The site on the flavin prenyltransferase UbiX asks a binder to satisfy mixed chemistry: helices that set acidic and basic side chains among nonpolar ones, beside a loop where aspartates give way to leucine, methionine and proline. Any polar group that a binder covers needs a partner to replace its water. The binder here is a nanobody, and both chains are numbered sequentially. All structures and binding outcomes are computed predictions, not measurements.

Target: MKRFVLAITGASGVVYGKRLFDCLKSQAEIHVVISERGAELLKIELGLKTSYFKGNNVVLHKTSKINTSIASGSFRLDGMVIVPASMGTIGRISAGVSGNLIERVADVMLKEKRKLIVVPREAPFSTIHLKNLLSLDQAGALILPASPGFYQGQNSVESLVDFVVARIMDQLGVDQDLMPPYEA

Starting nanobody: QVQLQESGGGSVQPGGSLTLSCAASGYTFSDITMGWFRQAPGKENEGVAAIRRYSGKTTYADSVKGRFTISRDNAKDTVYLRMNSLKPEDTAIYYCASSGYIAGLGDEYDYWGQGTQVTVSS

Predicted starting complex, target first:
Amino acid sequence: MKRFVLAITGASGVVYGKRLFDCLKSQAEIHVVISERGAELLKIELGLKTSYFKGNNVVLHKTSKINTSIASGSFRLDGMVIVPASMGTIGRISAGVSGNLIERVADVMLKEKRKLIVVPREAPFSTIHLKNLLSLDQAGALILPASPGFYQGQNSVESLVDFVVARIMDQLGVDQDLMPPYEA
Amino acid sequence: QVQLQESGGGSVQPGGSLTLSCAASGYTFSDITMGWFRQAPGKENEGVAAIRRYSGKTTYADSVKGRFTISRDNAKDTVYLRMNSLKPEDTAIYYCASSGYIAGLGDEYDYWGQGTQVTVSS
Repeated sequence: MKRFVLAITGASGVVYGKRLFDCLKSQAEIHVVISERGAELLKIELGLKTSYFKGNNVVLHKTSKINTSIASGSFRLDGMVIVPASMGTIGRISAGVSGNLIERVADVMLKEKRKLIVVPREAPFSTIHLKNLLSLDQAGALILPASPGFYQGQNSVESLVDFVVARIMDQLGVDQDLMPPYEA
Repeated sequence: QVQLQESGGGSVQPGGSLTLSCAASGYTFSDITMGWFRQAPGKENEGVAAIRRYSGKTTYADSVKGRFTISRDNAKDTVYLRMNSLKPEDTAIYYCASSGYIAGLGDEYDYWGQGTQVTVSS
């Protein structure tokens, strides 16, 4: 069974993180870390408490508890997804700051050369944002913006969310059936 | 809100055939997997067949492989179970179910229909 870290931070679009969790929890061990602002957005945008993120193969971590198993390079993780990734979180990770569990796990993923997927949701981007995104990309993170496509008949909010979530799941190497197959 | 409506149940002699239909209505993250389940008198609910929305990949219980075929018509929001070579042990209430994610026959499904009776007897 694959092990993933799912981090939800303070950018609009927490629905992407919630949907990814729902699609992963039946096929993976999920370690969930939610920032304070991410928790606020879960309530604002979806009416959800952090206790939503539970299950037999689910561990909910406190972002203030840096000294946990997932913060160790010896704990095998098959990937980490920060979805949505706030530009502040991206900036701190790109600068090597490990002030909370999300930032610490991201640092471990980069130094161990493990899969780190970062899903920014921001418009417009500043030059500082772009430099930080480039820095993470150069360090080995996959930058996968919450930029859904419309070309496969996406005609609902749900199908637009699933466009992005399917791409995340594909990059994690997990089975998914959230989008029509692309046929040339 | 997803609603599932089964039809096509009935009585048939051993060796006969029936086709069950399940019409789905409503829109959400709800029908990535559609499945058929059955419950015989005095037995636990058993997964029979499941089908994925886009890839069309199917899964069957060993007890029905080669005899039952699940299919779906996404344009009609309908899933079918064609049951051939029916045996008395296939007698059960058959339920349609849906899930918003990839789900196997042993997984929990989010929404359920009311069931339709299939009886196989001479």

Mutations are always in the nanobody, and each mutant is built on the best design so far, initially this one.

## Mutant 1

I32->Y changes a CDR1 residue lying against the target's D177 and L178. Against the starting design, predicted binding is far weaker. No reliable complex emerges, perhaps because the ring needs more room than this spot offers.

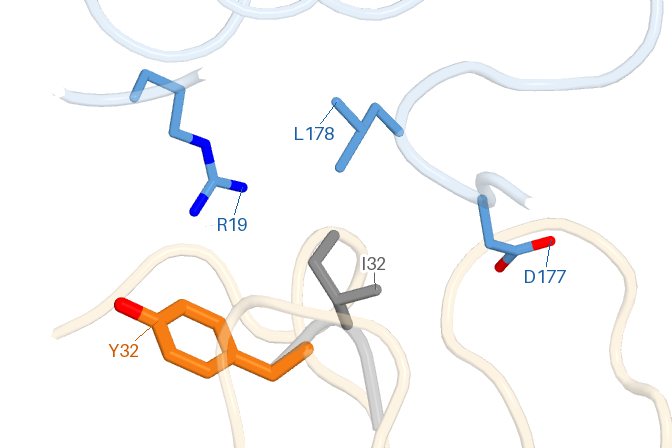
I32->Y overlaid on the earlier pose near target R19, D177 and L178, with the old side chain gray, the new one orange and target residues blue. Only one of the repeated predictions is pictured each time, with dashes for its possible hydrogen bonds; only those that persist from model to model count as bonds in the text.

## Mutant 2

In CDR2, R52->Y removes a salt bridge to target D175, and R53->K alters a residue whose backbone hydrogen-bonds to target D177. In CDR3, I102->Y replaces a contact with target D175 to D177. Together they hurt predicted binding. The placement is uncertain, and the lost salt bridge is only one suspect.

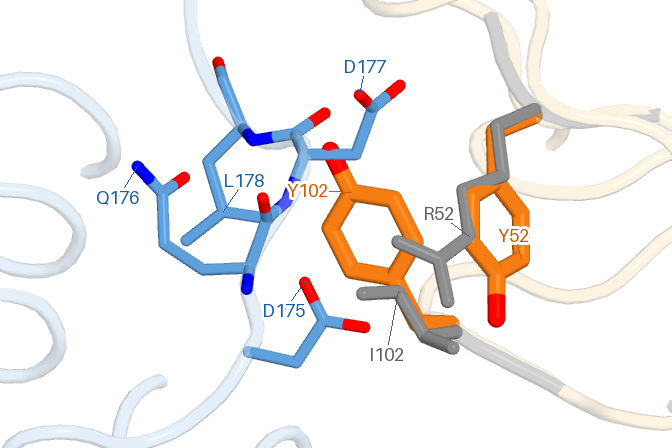
I102->Y and R52->Y overlaid on the earlier pose beside target D175 to L178.

## Mutant 3

F29->W enlarges a CDR1 ring resting on the target's helical R19, E158, V161 and D162. The predicted effect is favorable, and this becomes the best design so far. Tryptophan keeps those contacts, reaches target V15, and hydrogen-bonds to D162 and the E158 backbone. Its broader ring and NH donor probably suit this partly nonpolar, partly acidic patch.

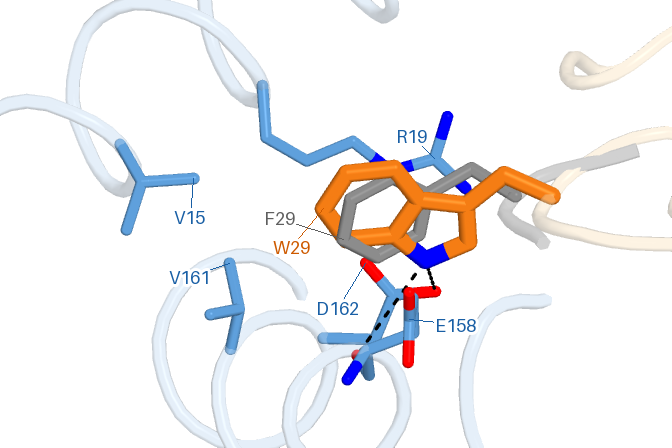
F29->W among target V15, R19, E158, V161 and D162.

## Mutant 4

G56->L changes a CDR2 position without steady contact, Y101->G removes a CDR3 ring from target C23, and I102->V shortens the residue against target D175 to D177. The predicted advantage goes to the mutant, and all three mutations carry forward.

L56 stays free and G101 only grazes C23. V102 leaves D177 but gains a backbone hydrogen bond to target S26. Elsewhere, the nanobody gains a backbone hydrogen bond between W29 and target R19, a hydrogen bond from E108 to target N56, and a salt bridge from D110 to target K25. Less bulk may let CDR3 settle better, though no mutation is isolated.

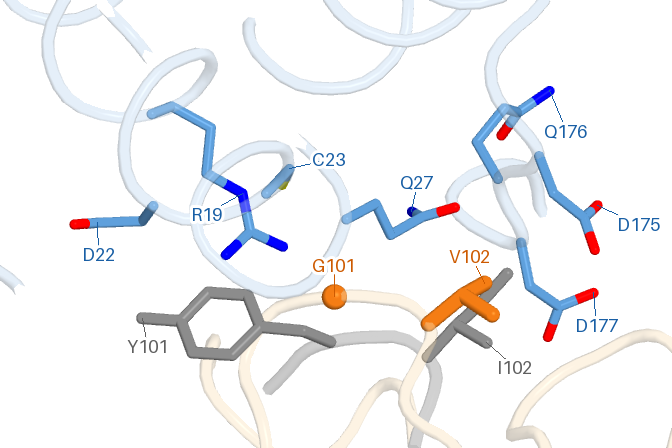
I102->V and Y101->G near target C23 and D175 to D177.

## Mutant 5

S55->T branches a CDR2 residue hydrogen-bonded to target D177, V102->P constrains the backbone bonded to target S26, and D110->T removes the charge paired with target K25. The set badly hurts predicted binding. No dependable pose remains to show which disturbance matters most.

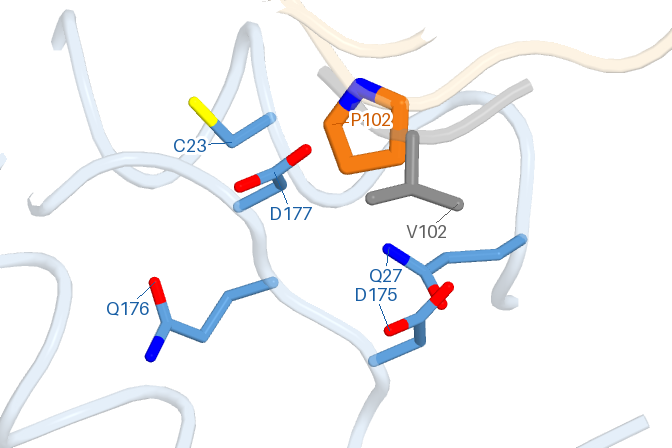
V102->P near target C23, Q27 and D175 to D177.

## Mutant 6

R52->F removes the charge facing target D175, Y54->R replaces a CDR2 ring lying along target D177 to P181, and G101->S adds a side chain by target C23. The predicted effect is strongly unfavorable, with no settled pose. Plausibly the chemistry is reversed, putting a ring by an acid and a charge by a nonpolar stretch.

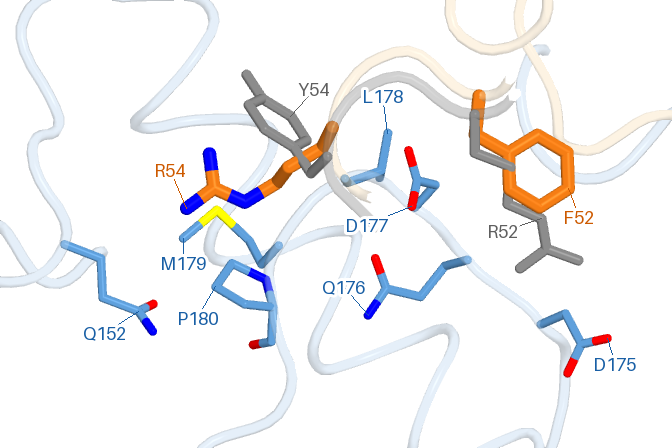
Y54->R and R52->F along target D175 to P180.

## Mutant 7

V102->P now comes alone, at the residue touching target S26, D175 and Q176. The best design so far keeps the predicted advantage. Proline preserves these interactions, and the nanobody's D107 gains contact with S26, so the contacts do not explain the decline. It is milder than in mutant 5, suggesting that the other mutations there added harm.

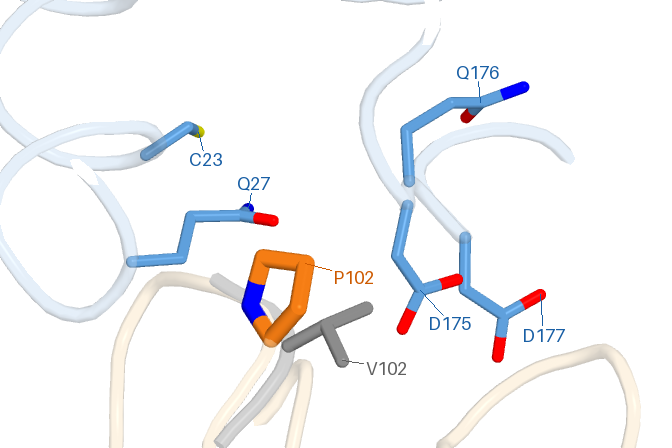
V102->P beside target Q27 and D175 to D177.

## Mutant 8

Y54->S strips the ring from target D177 to P181, G100->S enlarges a CDR3 residue skimming target R19, C23 and L178, and D110->Y gives up the salt bridge to target K25. These severely hurt predicted binding, and the complex is unresolved. Losing both ring and charge is a likely cause.

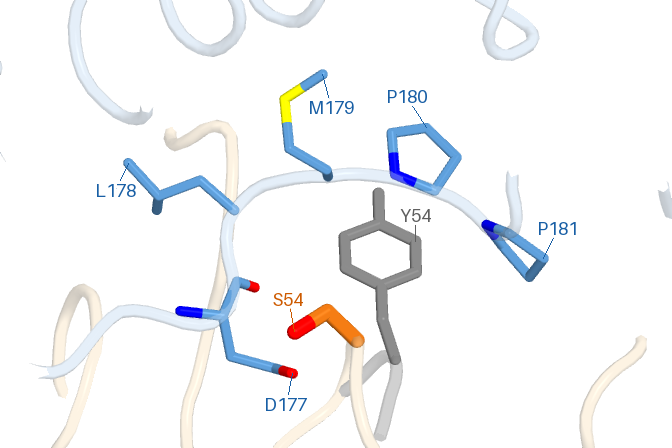
Y54->S overlaid on the earlier pose along target D177 to P181.

## Mutant 9

W29->D puts an acid in the ring's place by target E158 and D162. I32->R and S55->Y enlarge residues touching target D177. The predicted effect is very unfavorable, leaving no credible pose. Charge repulsion at position 29 and crowding around D177 could both contribute.

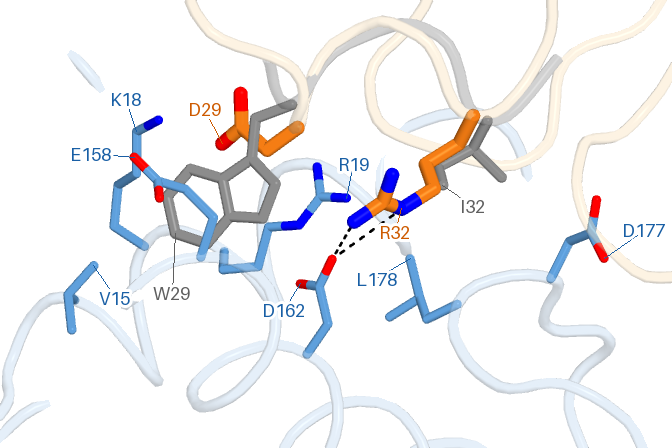
W29->D and I32->R near target R19, E158, D162, D177 and L178.

## Mutant 10

D107->Y changes a CDR3 residue that only brushes target S26. Predicted binding is about tied, and D107 stays. The ring rests on S26, but this apparently peripheral contact adds little.

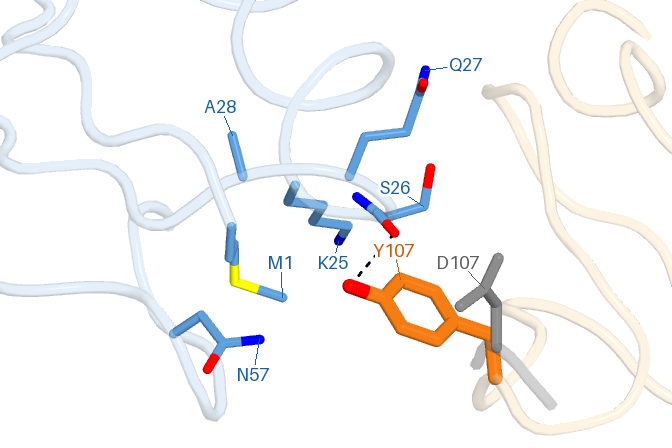
D107->Y near target K25, S26 and Q27.

## Mutant 11

R52->N changes only the arginine that pairs with target D175 and leans on D177. It greatly hurts predicted binding, and no trustworthy pose is found. A short, neutral amide probably cannot replace the long cation beside these acids.

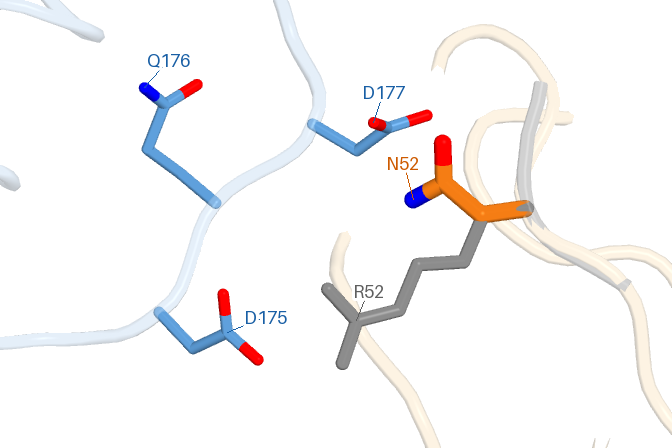
R52->N overlaid on the earlier pose beside target D175 to D177.

## Mutant 12

R52->I offers a nonpolar side chain at the same contact with target D175 and D177. The predicted effect is sharply unfavorable, again without a defined complex. With polar and nonpolar substitutes both failing, arginine's charge and reach seem to matter.

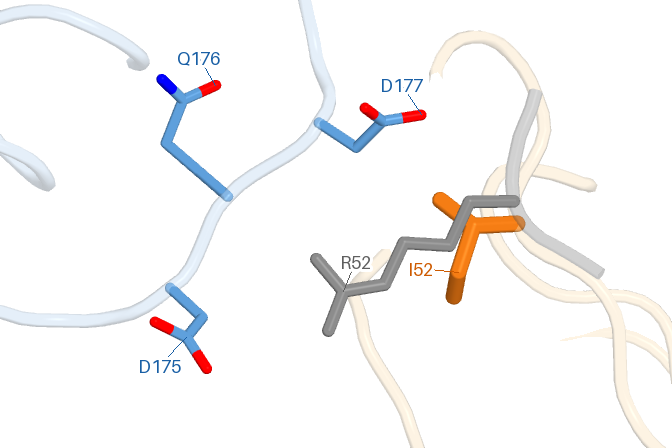
R52->I beside target D175, Q176 and D177.

## Mutant 13

G100->K adds a long cation where glycine lightly touches target R19, C23 and L178. The mutant has the predicted advantage and becomes the best design so far. Lysine lies against target D22, forms a salt bridge with it, and hydrogen-bonds to the target's Y52. These gains evidently outweigh the nearby positive charge of target K25.

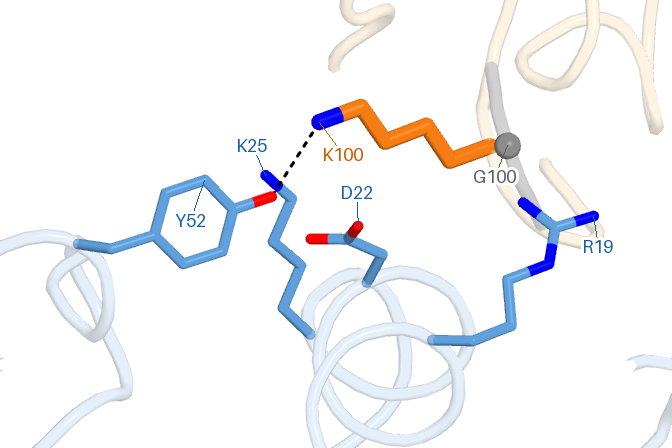
G100->K among target R19, D22, K25 and Y52.

## Mutant 14

W29->F restores the original ring at the patch formed by target V15, R19, E158, V161 and D162. The reversal hurts predicted binding heavily and leaves the pose uncertain. Phenylalanine supported a pose in the starting design, so the altered interface may depend more on tryptophan's size and hydrogen bonding.

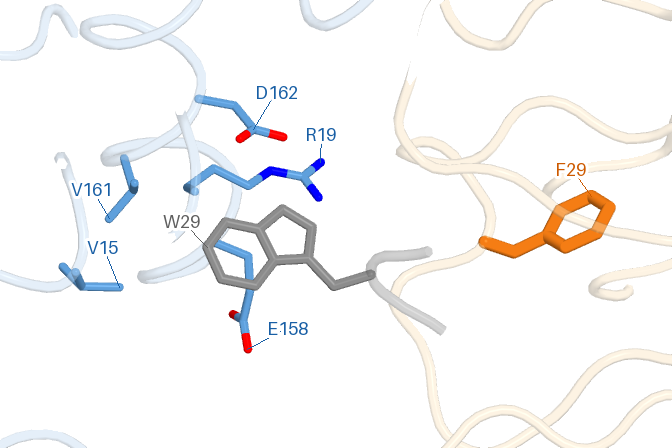
W29->F overlaid on the earlier pose among target V15, R19, E158, V161 and D162.

## Mutant 15

V102->K brings a positive charge to the residue touching target S26, D175 and Q176. The predicted effect is strongly unfavorable. Lysine keeps the S26 bond and forms a salt bridge with D175, but loses Q176, while the nanobody's D110 loses target K25. The new pair may be poor compensation, since the nanobody's R52 already engages D175.

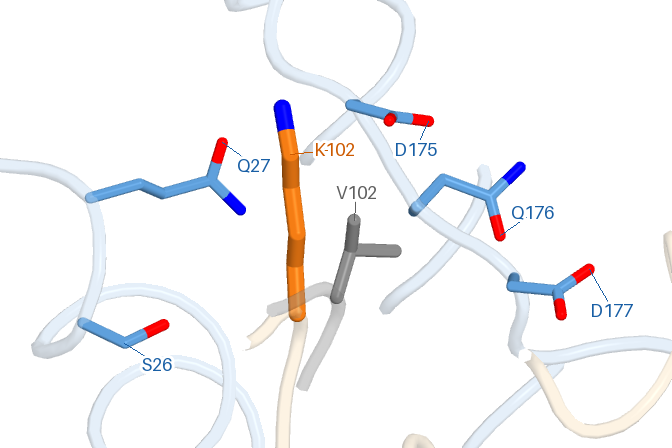
V102->K near target S26, Q27 and D175 to D177.

## Mutant 16

R52->K retains the charge facing target D175, while R53->G and Y54->G remove side chains from residues whose backbones bond to target D177, including the ring reaching P180. The best design so far holds a large predicted advantage. The mutant has no reliable placement, possibly from lost packing and a floppier CDR2, so lysine itself cannot be judged.

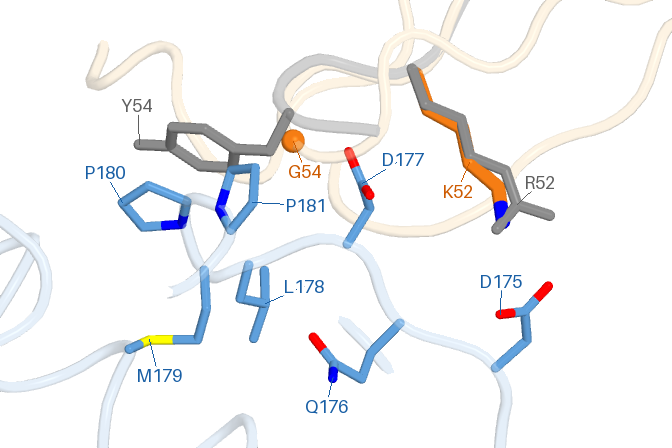
Y54->G and R52->K overlaid on the earlier pose along target D175 to P181.

## Mutant 17

In CDR1, Y27->N replaces a ring that touches and hydrogen-bonds to target E158, S30->D charges a residue without steady contact, and I32->V trims the contact with target D177 and L178. The combination helps predicted binding and is kept.

N27 lets go of the target, V32 retains both neighbors, and D30 forms a salt bridge with target R19. That pairing may outweigh the like charges now close together, D30 with target D22 and the nanobody's R53 with R19, but the individual contributions are unknown.

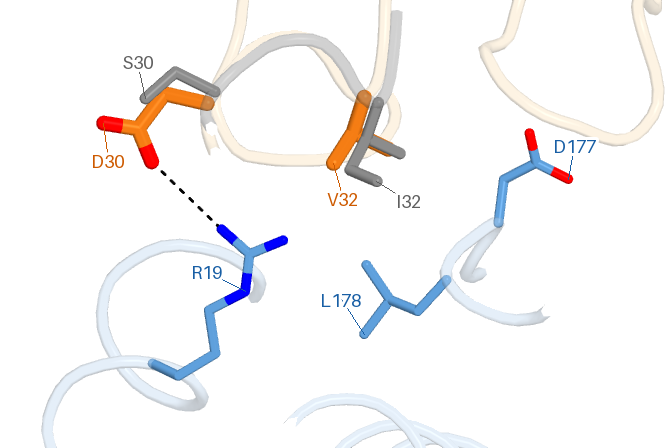
I32->V and S30->D near target R19, D177 and L178.

## The resulting design

Mutant 17 is the best overall, with a confidently modelled interface and far better predicted binding than the start. It carries Y27->N, F29->W, S30->D, I32->V, G56->L, G100->K, Y101->G and I102->V.

Final nanobody: QVQLQESGGGSVQPGGSLTLSCAASGNTWDDVTMGWFRQAPGKENEGVAAIRRYSLKTTYADSVKGRFTISRDNAKDTVYLRMNSLKPEDTAIYYCASSKGVAGLGDEYDYWGQGTQVTVSS

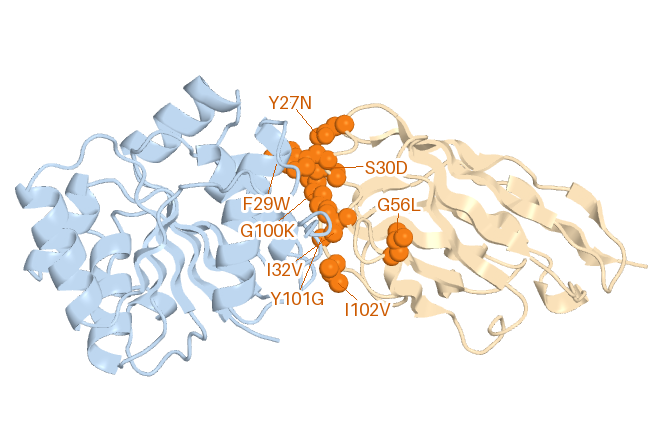
The final complex, with the target pale blue, the nanobody pale orange and side chains that differ from the start as orange spheres.

## What this target wants

The predictions favor tryptophan at nanobody position 29 against the target's helices, arginine at 52 for target D175, and lysine at 100 for target D22 and Y52. Single mutations support each choice.

With less direct evidence, they favor keeping the nanobody's R53, Y54 and S55 bonded to target D177, with the tyrosine along the nonpolar stretch that follows and R53 also paired with target D162 in the final model. Acids at nanobody positions 30 and 110 meet target R19 and K25. Compact aliphatic residues suit nanobody positions 32 and 102, while 107 appears tolerant.

In the nanobody, the predictions argue against tyrosine at 32, neutral residues at 52, a smaller ring at 29, and proline or lysine at 102. An added salt bridge is no guarantee of better predicted binding, especially when existing contacts are lost with it.